How does a nanobody hold on to a surface where greasy side chains lie right beside charged ones? Our target, a PadR family transcriptional regulator from Actinoplanes, presents helices and strands on which hydrophobic residues mix with carboxylates and arginines. A binder has to cover the first kind while leaving the second with suitable partners.

The target sequence is MPEPTLLILTALSAQPLHGYGIVQSVLLLSGGEVKLRPGLLFGALDRLDQQGLIAVDREDEVGGRVRRYYRLSDRGAAVLAAQPRPRATVAVRPSLAGGAA

The starting nanobody is EVQLLESGGGLVQAGDSLRLSCAASGRTFSIGLFGWFRQAPGKEREFVAAIDYNGDKTYYADSVKGRFTISRDNAKNTVYLQMNSLKPEDTAIYYCAALRITSGGRYYSESSYNYWGQGTQVTVSS

In silico complex, binder last:
Amino acid sequence: MPEPTLLILTALSAQPLHGYGIVQSVLLLSGGEVKLRPGLLFGALDRLDQQGLIAVDREDEVGGRVRRYYRLSDRGAAVLAAQPRPRATVAVRPSLAGGAA
Amino acid sequence: EVQLLESGGGLVQAGDSLRLSCAASGRTFSIGLFGWFRQAPGKEREFVAAIDYNGDKTYYADSVKGRFTISRDNAKNTVYLQMNSLKPEDTAIYYCAALRITSGGRYYSESSYNYWGQGTQVTVSS
């Protein structure tokens, strides 16, 4: 089973995402197997921030309510690059030809 | 847990300026907004201003727009309220508040805010 933290970092490697976007991207990347509940998501995001692996990208406002976008930090990108990539959950893996770098 | 401590209140004359500070301690990553509210004697506590986590977006009550400026120094974990052109009707206890990003609440809604300071008195004499 893919580790949810790794899936979150992978989702953010493509672009900054808000919470719902992270849930949907993790669901897609895991082939439908990982559906993050809000409590699990925000607990994981807090830990990832504490480790310096993500940061707040921006906030916007809709109808008085604030929505936060998260981004991968430089350190987060380095950690992700050091991991074996889950081939089954990624549509294309040409960047891994010849090994991780 | 986040704790908030206001400072900078006092007695001033109408037309004067005053700057309030709100020092935040603890893990503030969960906070989506910092806000200022005020309560005049005999009145309900009302929204004054709010600022987002990054300090990029600000929101103001109509009664203070153009006179008050909210800002945040992320390095010091401190929120400021610069109050210019003060009027006697600005007399109130001013409260700093923080709204968790997960609460789903609105920036102007007192009941949406999860953490509160003890307040600082601002008195504007004519």

All structures and effects here are computed predictions, with no experimental test behind them. Numbering runs sequentially along each chain rather than by an antibody scheme, and every change is in the binder.

At the outset, the binder's CDR1 pairs R27 with target D46 and D49 and rests F29 against target L45, V56 and Y70. CDR2 faces the strand carrying target E59, while CDR3 reaches target F42 and the stretch from G63 to R68.

We begin in CDR2 with D to N at position 52, which is predicted to be beneficial. The aspartate puts a negative charge beside target E59, whereas asparagine keeps the packing and donates a hydrogen bond. Relief of that repulsion is the likely gain, and we carry the change forward.

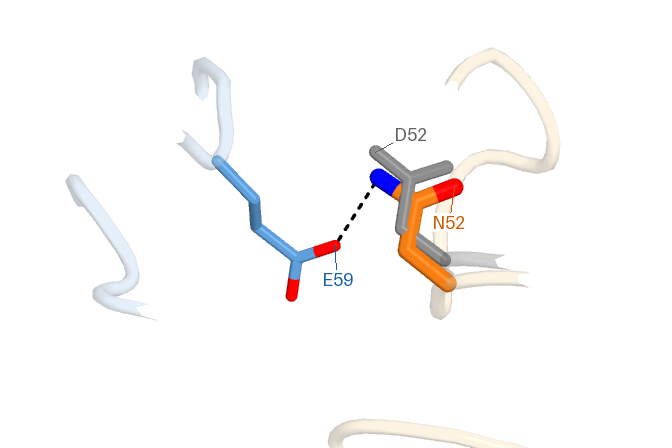
D to N at position 52 beside target E59, with the old side chain in gray, the new one in orange and target residues in blue. Here and below, any dashes link polar atoms that lie close in one sampled model; the text follows the consensus of the predictions, so the two can differ.

Also in CDR2, Y to W at position 59 is predicted to stabilize the complex. Tyrosine lies against target E61, and the larger indole reaches V66 too, plausibly covering more nonpolar surface. This becomes the best design so far.

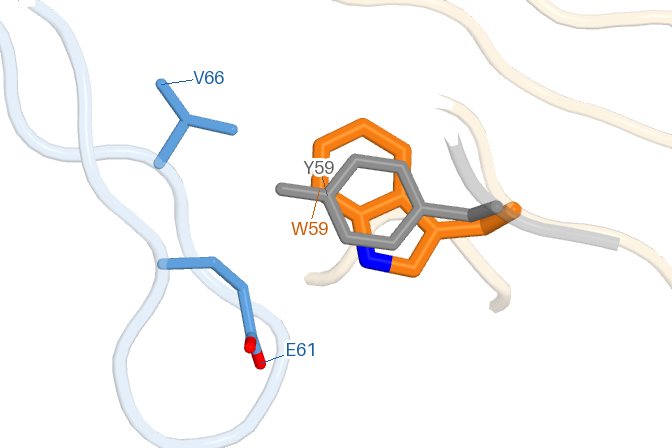
Y to W at position 59, with target E61 and V66.

The next variant combines F to W at position 29, G to K at position 105 and R to Y at position 106. It is expected to be a much weaker binder. No reliable docking emerges, so we cannot assign blame, although F29's seat among target F42, L45 and Y70 may be too snug for tryptophan.

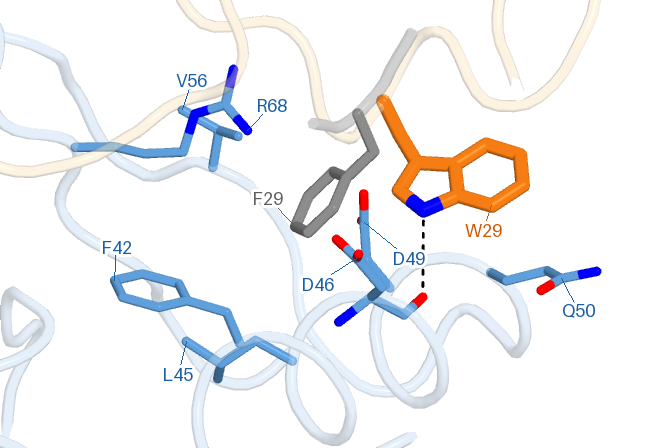
F to W at position 29, with target F42, L45, D49 and R68.

Within CDR3, G to A at position 104, G to Y at position 105 and Y to F at position 108 together give a poorer predicted binder. The new tyrosine hydrogen-bonds to target E59 and the V66 backbone. But position 104 loses its backbone bond to target R65, and the binder shifts, taking F29 off target F42 and L45. The local gain apparently fails to cover those losses.

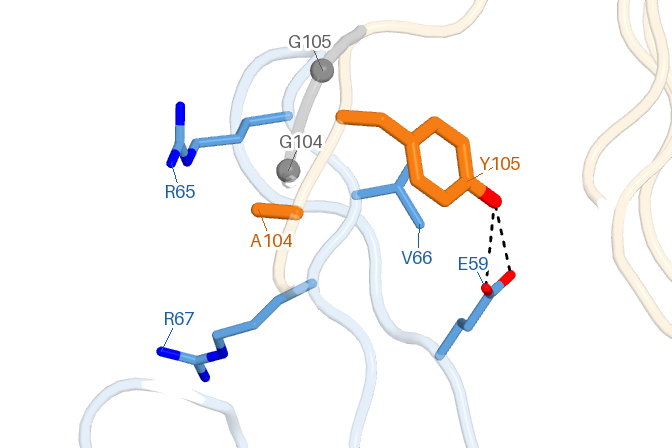
G to Y at position 105 and G to A at position 104 near target E59, R65 and V66, with the old binder laid onto the new pose.

Now take F to L at position 29, N to Q at position 54 and R to E at position 106, which are predicted to destabilize the complex severely. Glutamate turns a like-charge encounter with target R65 into a salt bridge. However, the pose moves, leucine leaves the patch F29 occupied, and binder I31 loses its backbone bond to target R68. The dislodged CDR1 probably matters more.

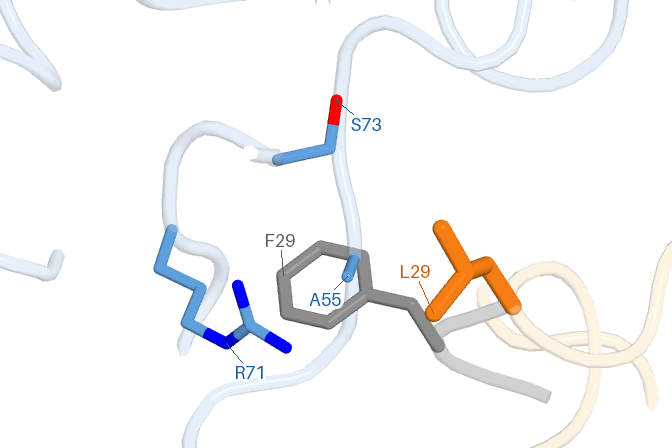
F to L at position 29 near target A55, R71 and S73, with the old binder laid onto the new pose.

With F to L at position 29, G to P at position 105 and Y to H at position 107, we get a far poorer predicted binder. There is no dependable pose to inspect. Losing the F29 ring and stiffening CDR3 with proline are both possible causes.

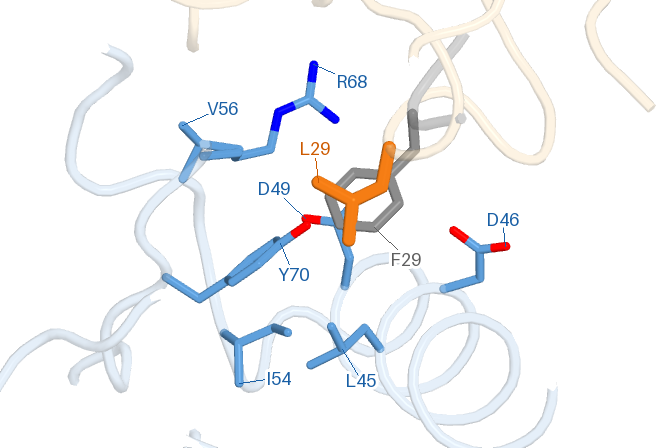
F to L at position 29, with target L45, V56 and Y70.

Combining I to Y at position 31, G to S at position 104 and R to Y at position 106 is predicted to be strongly deleterious. Serine hydrogen-bonds to target R65, but Y31 finds no stable partner where isoleucine's backbone held target R68. As the binder moves, R27 also loses its salt bridge to target D46, suggesting another disturbed CDR1.

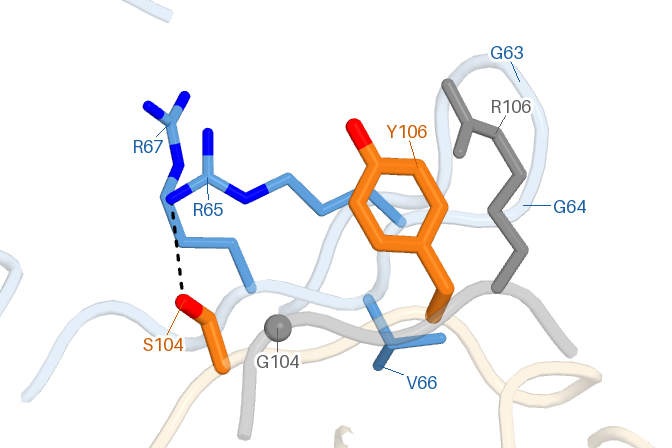
R to Y at position 106 and G to S at position 104, with target G64, R65 and R67.

On its own, R to Y at position 106 is expected to give a weaker binder. Tyrosine removes a positive charge beside target R65 and hydrogen-bonds to it, while giving up arginine's bond to the target G63 backbone. That trade looks reasonable, so the contacts do not readily explain the result.

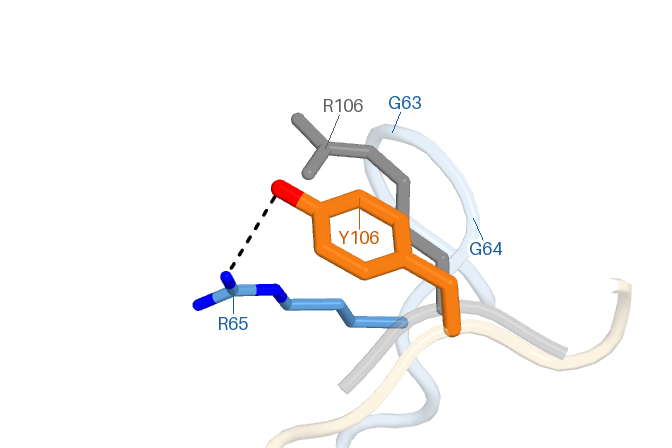
R to Y at position 106, with target G63, G64 and R65.

Back in CDR1, G to P at position 32 is predicted to destabilize the complex greatly. Glycine only grazes the target, and proline presses against its R68, but binder F29 and S30 both let go of target F42. The loop may need a backbone shape that glycine allows.

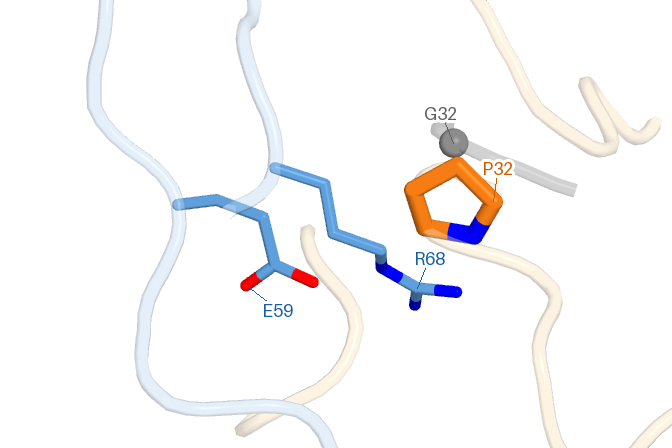
G to P at position 32, with target E59 and R68.

The combination of R to L at position 27, N to V at position 54 and G to E at position 104 is predicted to be neutral. The salt bridges to target D46 and D49 disappear, valine adds packing on target V56, and position 104 keeps its backbone bond. Gains and losses may cancel, and the best design so far stands.

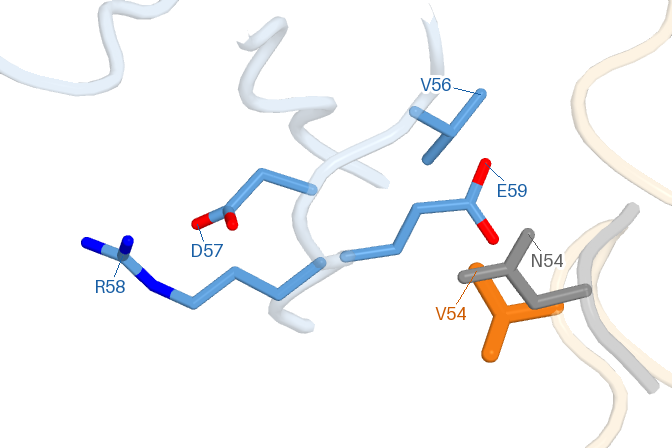
N to V at position 54, with target V56 and E59.

A variant with N to D at position 52, Y to F at position 53 and Y to L at position 108 is a much poorer predicted binder. Aspartate again confronts target E59, F53 loses tyrosine's contact with target R68, and L108 makes no lasting contact. The restored repulsion probably contributes, given our first result.

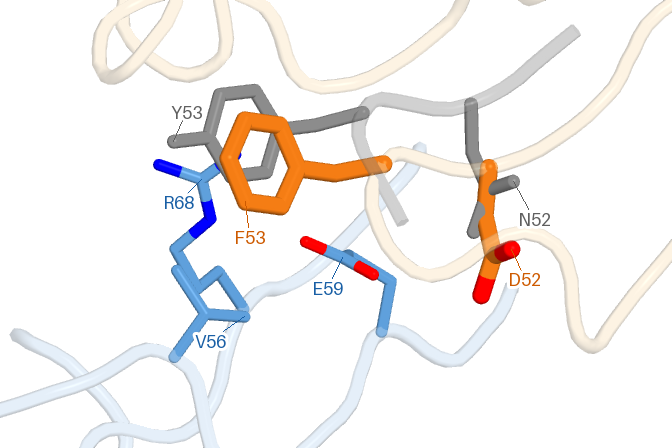
Y to F at position 53 and N to D at position 52, with target V56, E59 and R68.

G to L at position 32 is predicted to be highly deleterious. Leucine gains no steady hold on the target, and the binder shifts, pulling F29 from target F42 and L45. As with proline, the damage appears in neighboring residues, which suggests that glycine serves the loop's shape.

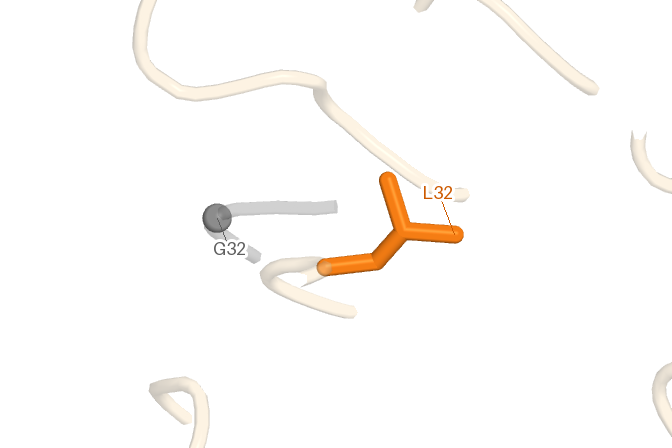
G to L at position 32, with the old binder laid onto the new pose and no target residue close enough to draw.

Next come S to N at position 30, R to Y at position 106 and Y to S at position 107. This variant is expected to be a stronger binder. Asparagine adds a hydrogen bond to the target F42 backbone. In a shifted pose, Y106 moves to target E59 and V66, bonding to the former's side chain and the latter's backbone, while S107 gives up tyrosine's grip on target G64.

Since Y106 alone is unfavorable, its company matters. Perhaps the smaller neighbor lets CDR3 settle differently, though we cannot separate that from the effect of N30. All three changes enter the best design so far.

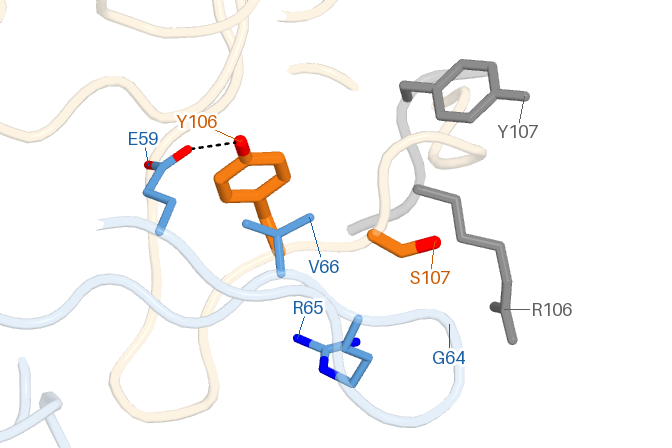
R to Y at position 106 and Y to S at position 107 near target E59, R65 and V66, with the old binder laid onto the new pose.

On this background, I to F at position 101 in CDR3 yields a far poorer predicted binder. Isoleucine touches target F42 and R68, but phenylalanine keeps only R68, and binder S103 loses its backbone bond to target Y20. The ring seems to fit badly where a branched chain sits well.

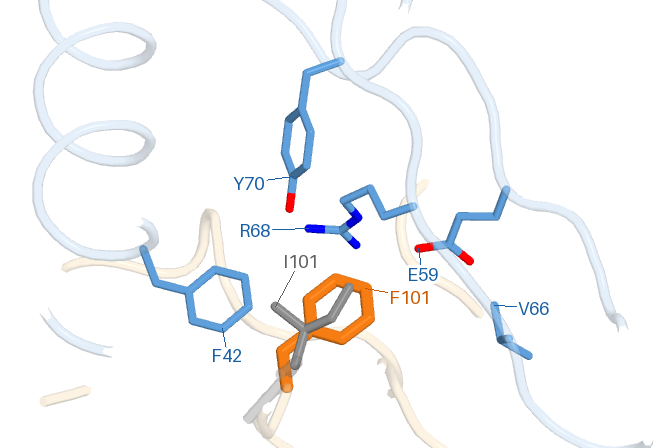
I to F at position 101, with target F42 and R68.

Making N to S at position 30, I to F at position 101 and S to Y at position 107 is predicted to destabilize the complex sharply. Y107 regains target G64 as the pose shifts, but position 30 loses its hydrogen bond and F101 again misses target F42. Restoring the earlier residues does not rescue the phenylalanine.

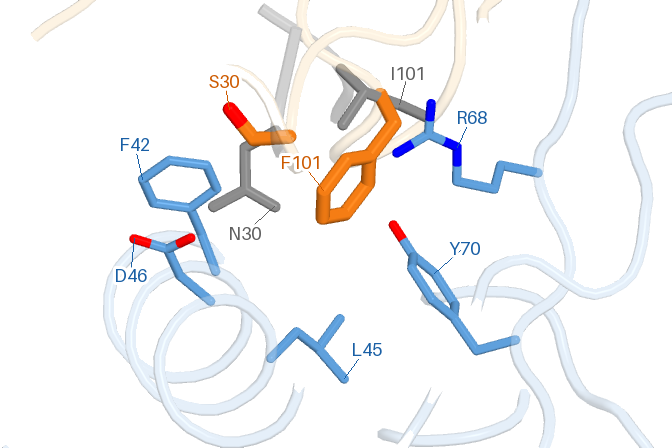
I to F at position 101 and N to S at position 30, with target F42, R68 and Y70.

The variant with F to T at position 29, G to K at position 32 and N to S at position 52 is expected to be a far weaker binder. No trustworthy pose is found. N52 hardly meets the target by this stage, so suspicion falls on the lost ring and glycine in CDR1.

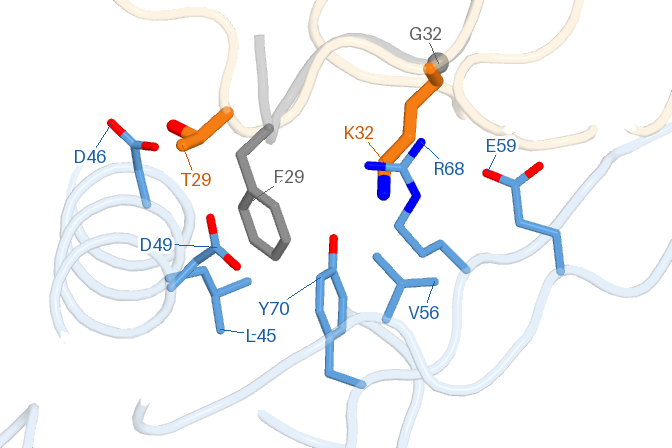
F to T at position 29 and G to K at position 32 near target L45, V56 and R68, with the variant laid onto the earlier design's pose.

The best design overall carries N30, N52, W59, Y106 and S107. It is a far better predicted binder than the start, with a confidently modelled interface.

Its sequence is EVQLLESGGGLVQAGDSLRLSCAASGRTFNIGLFGWFRQAPGKEREFVAAINYNGDKTWYADSVKGRFTISRDNAKNTVYLQMNSLKPEDTAIYYCAALRITSGGYSYSESSYNYWGQGTQVTVSS

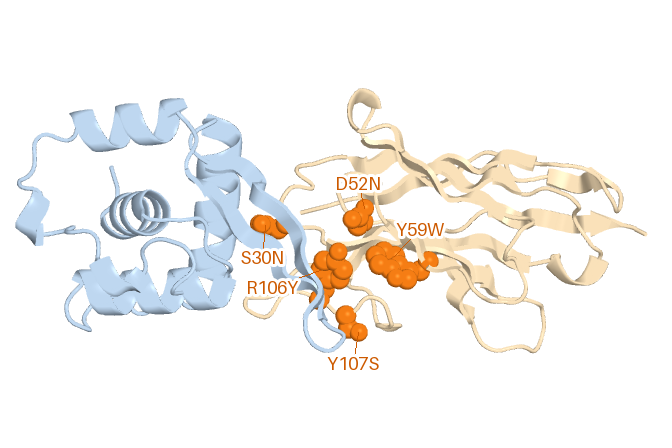
The final complex, with the target in pale blue, the binder in pale orange and side chains that differ from the start as orange spheres.

So what does this target want? The predictions favor phenylalanine at binder position 29 against target L45, V56 and Y70, although its replacements are only tried alongside other changes. They favor glycine at 32, a branched hydrophobic chain at 101 against target F42, and intact backbone bonds to target R68. Binder R27 complements target D46 and D49, but its loss can be tolerated in combination.

Near target E59, the predictions favor neutral hydrogen-bond donors, first N52 and later Y106, the latter accompanied by N30 and S107. Tryptophan at 59 helps when introduced, though it is not among the final pose's main contacts. Avoid aspartate at 52, proline or bulk at 32, phenylalanine at 101, and new contacts that come at the price of unseating CDR1.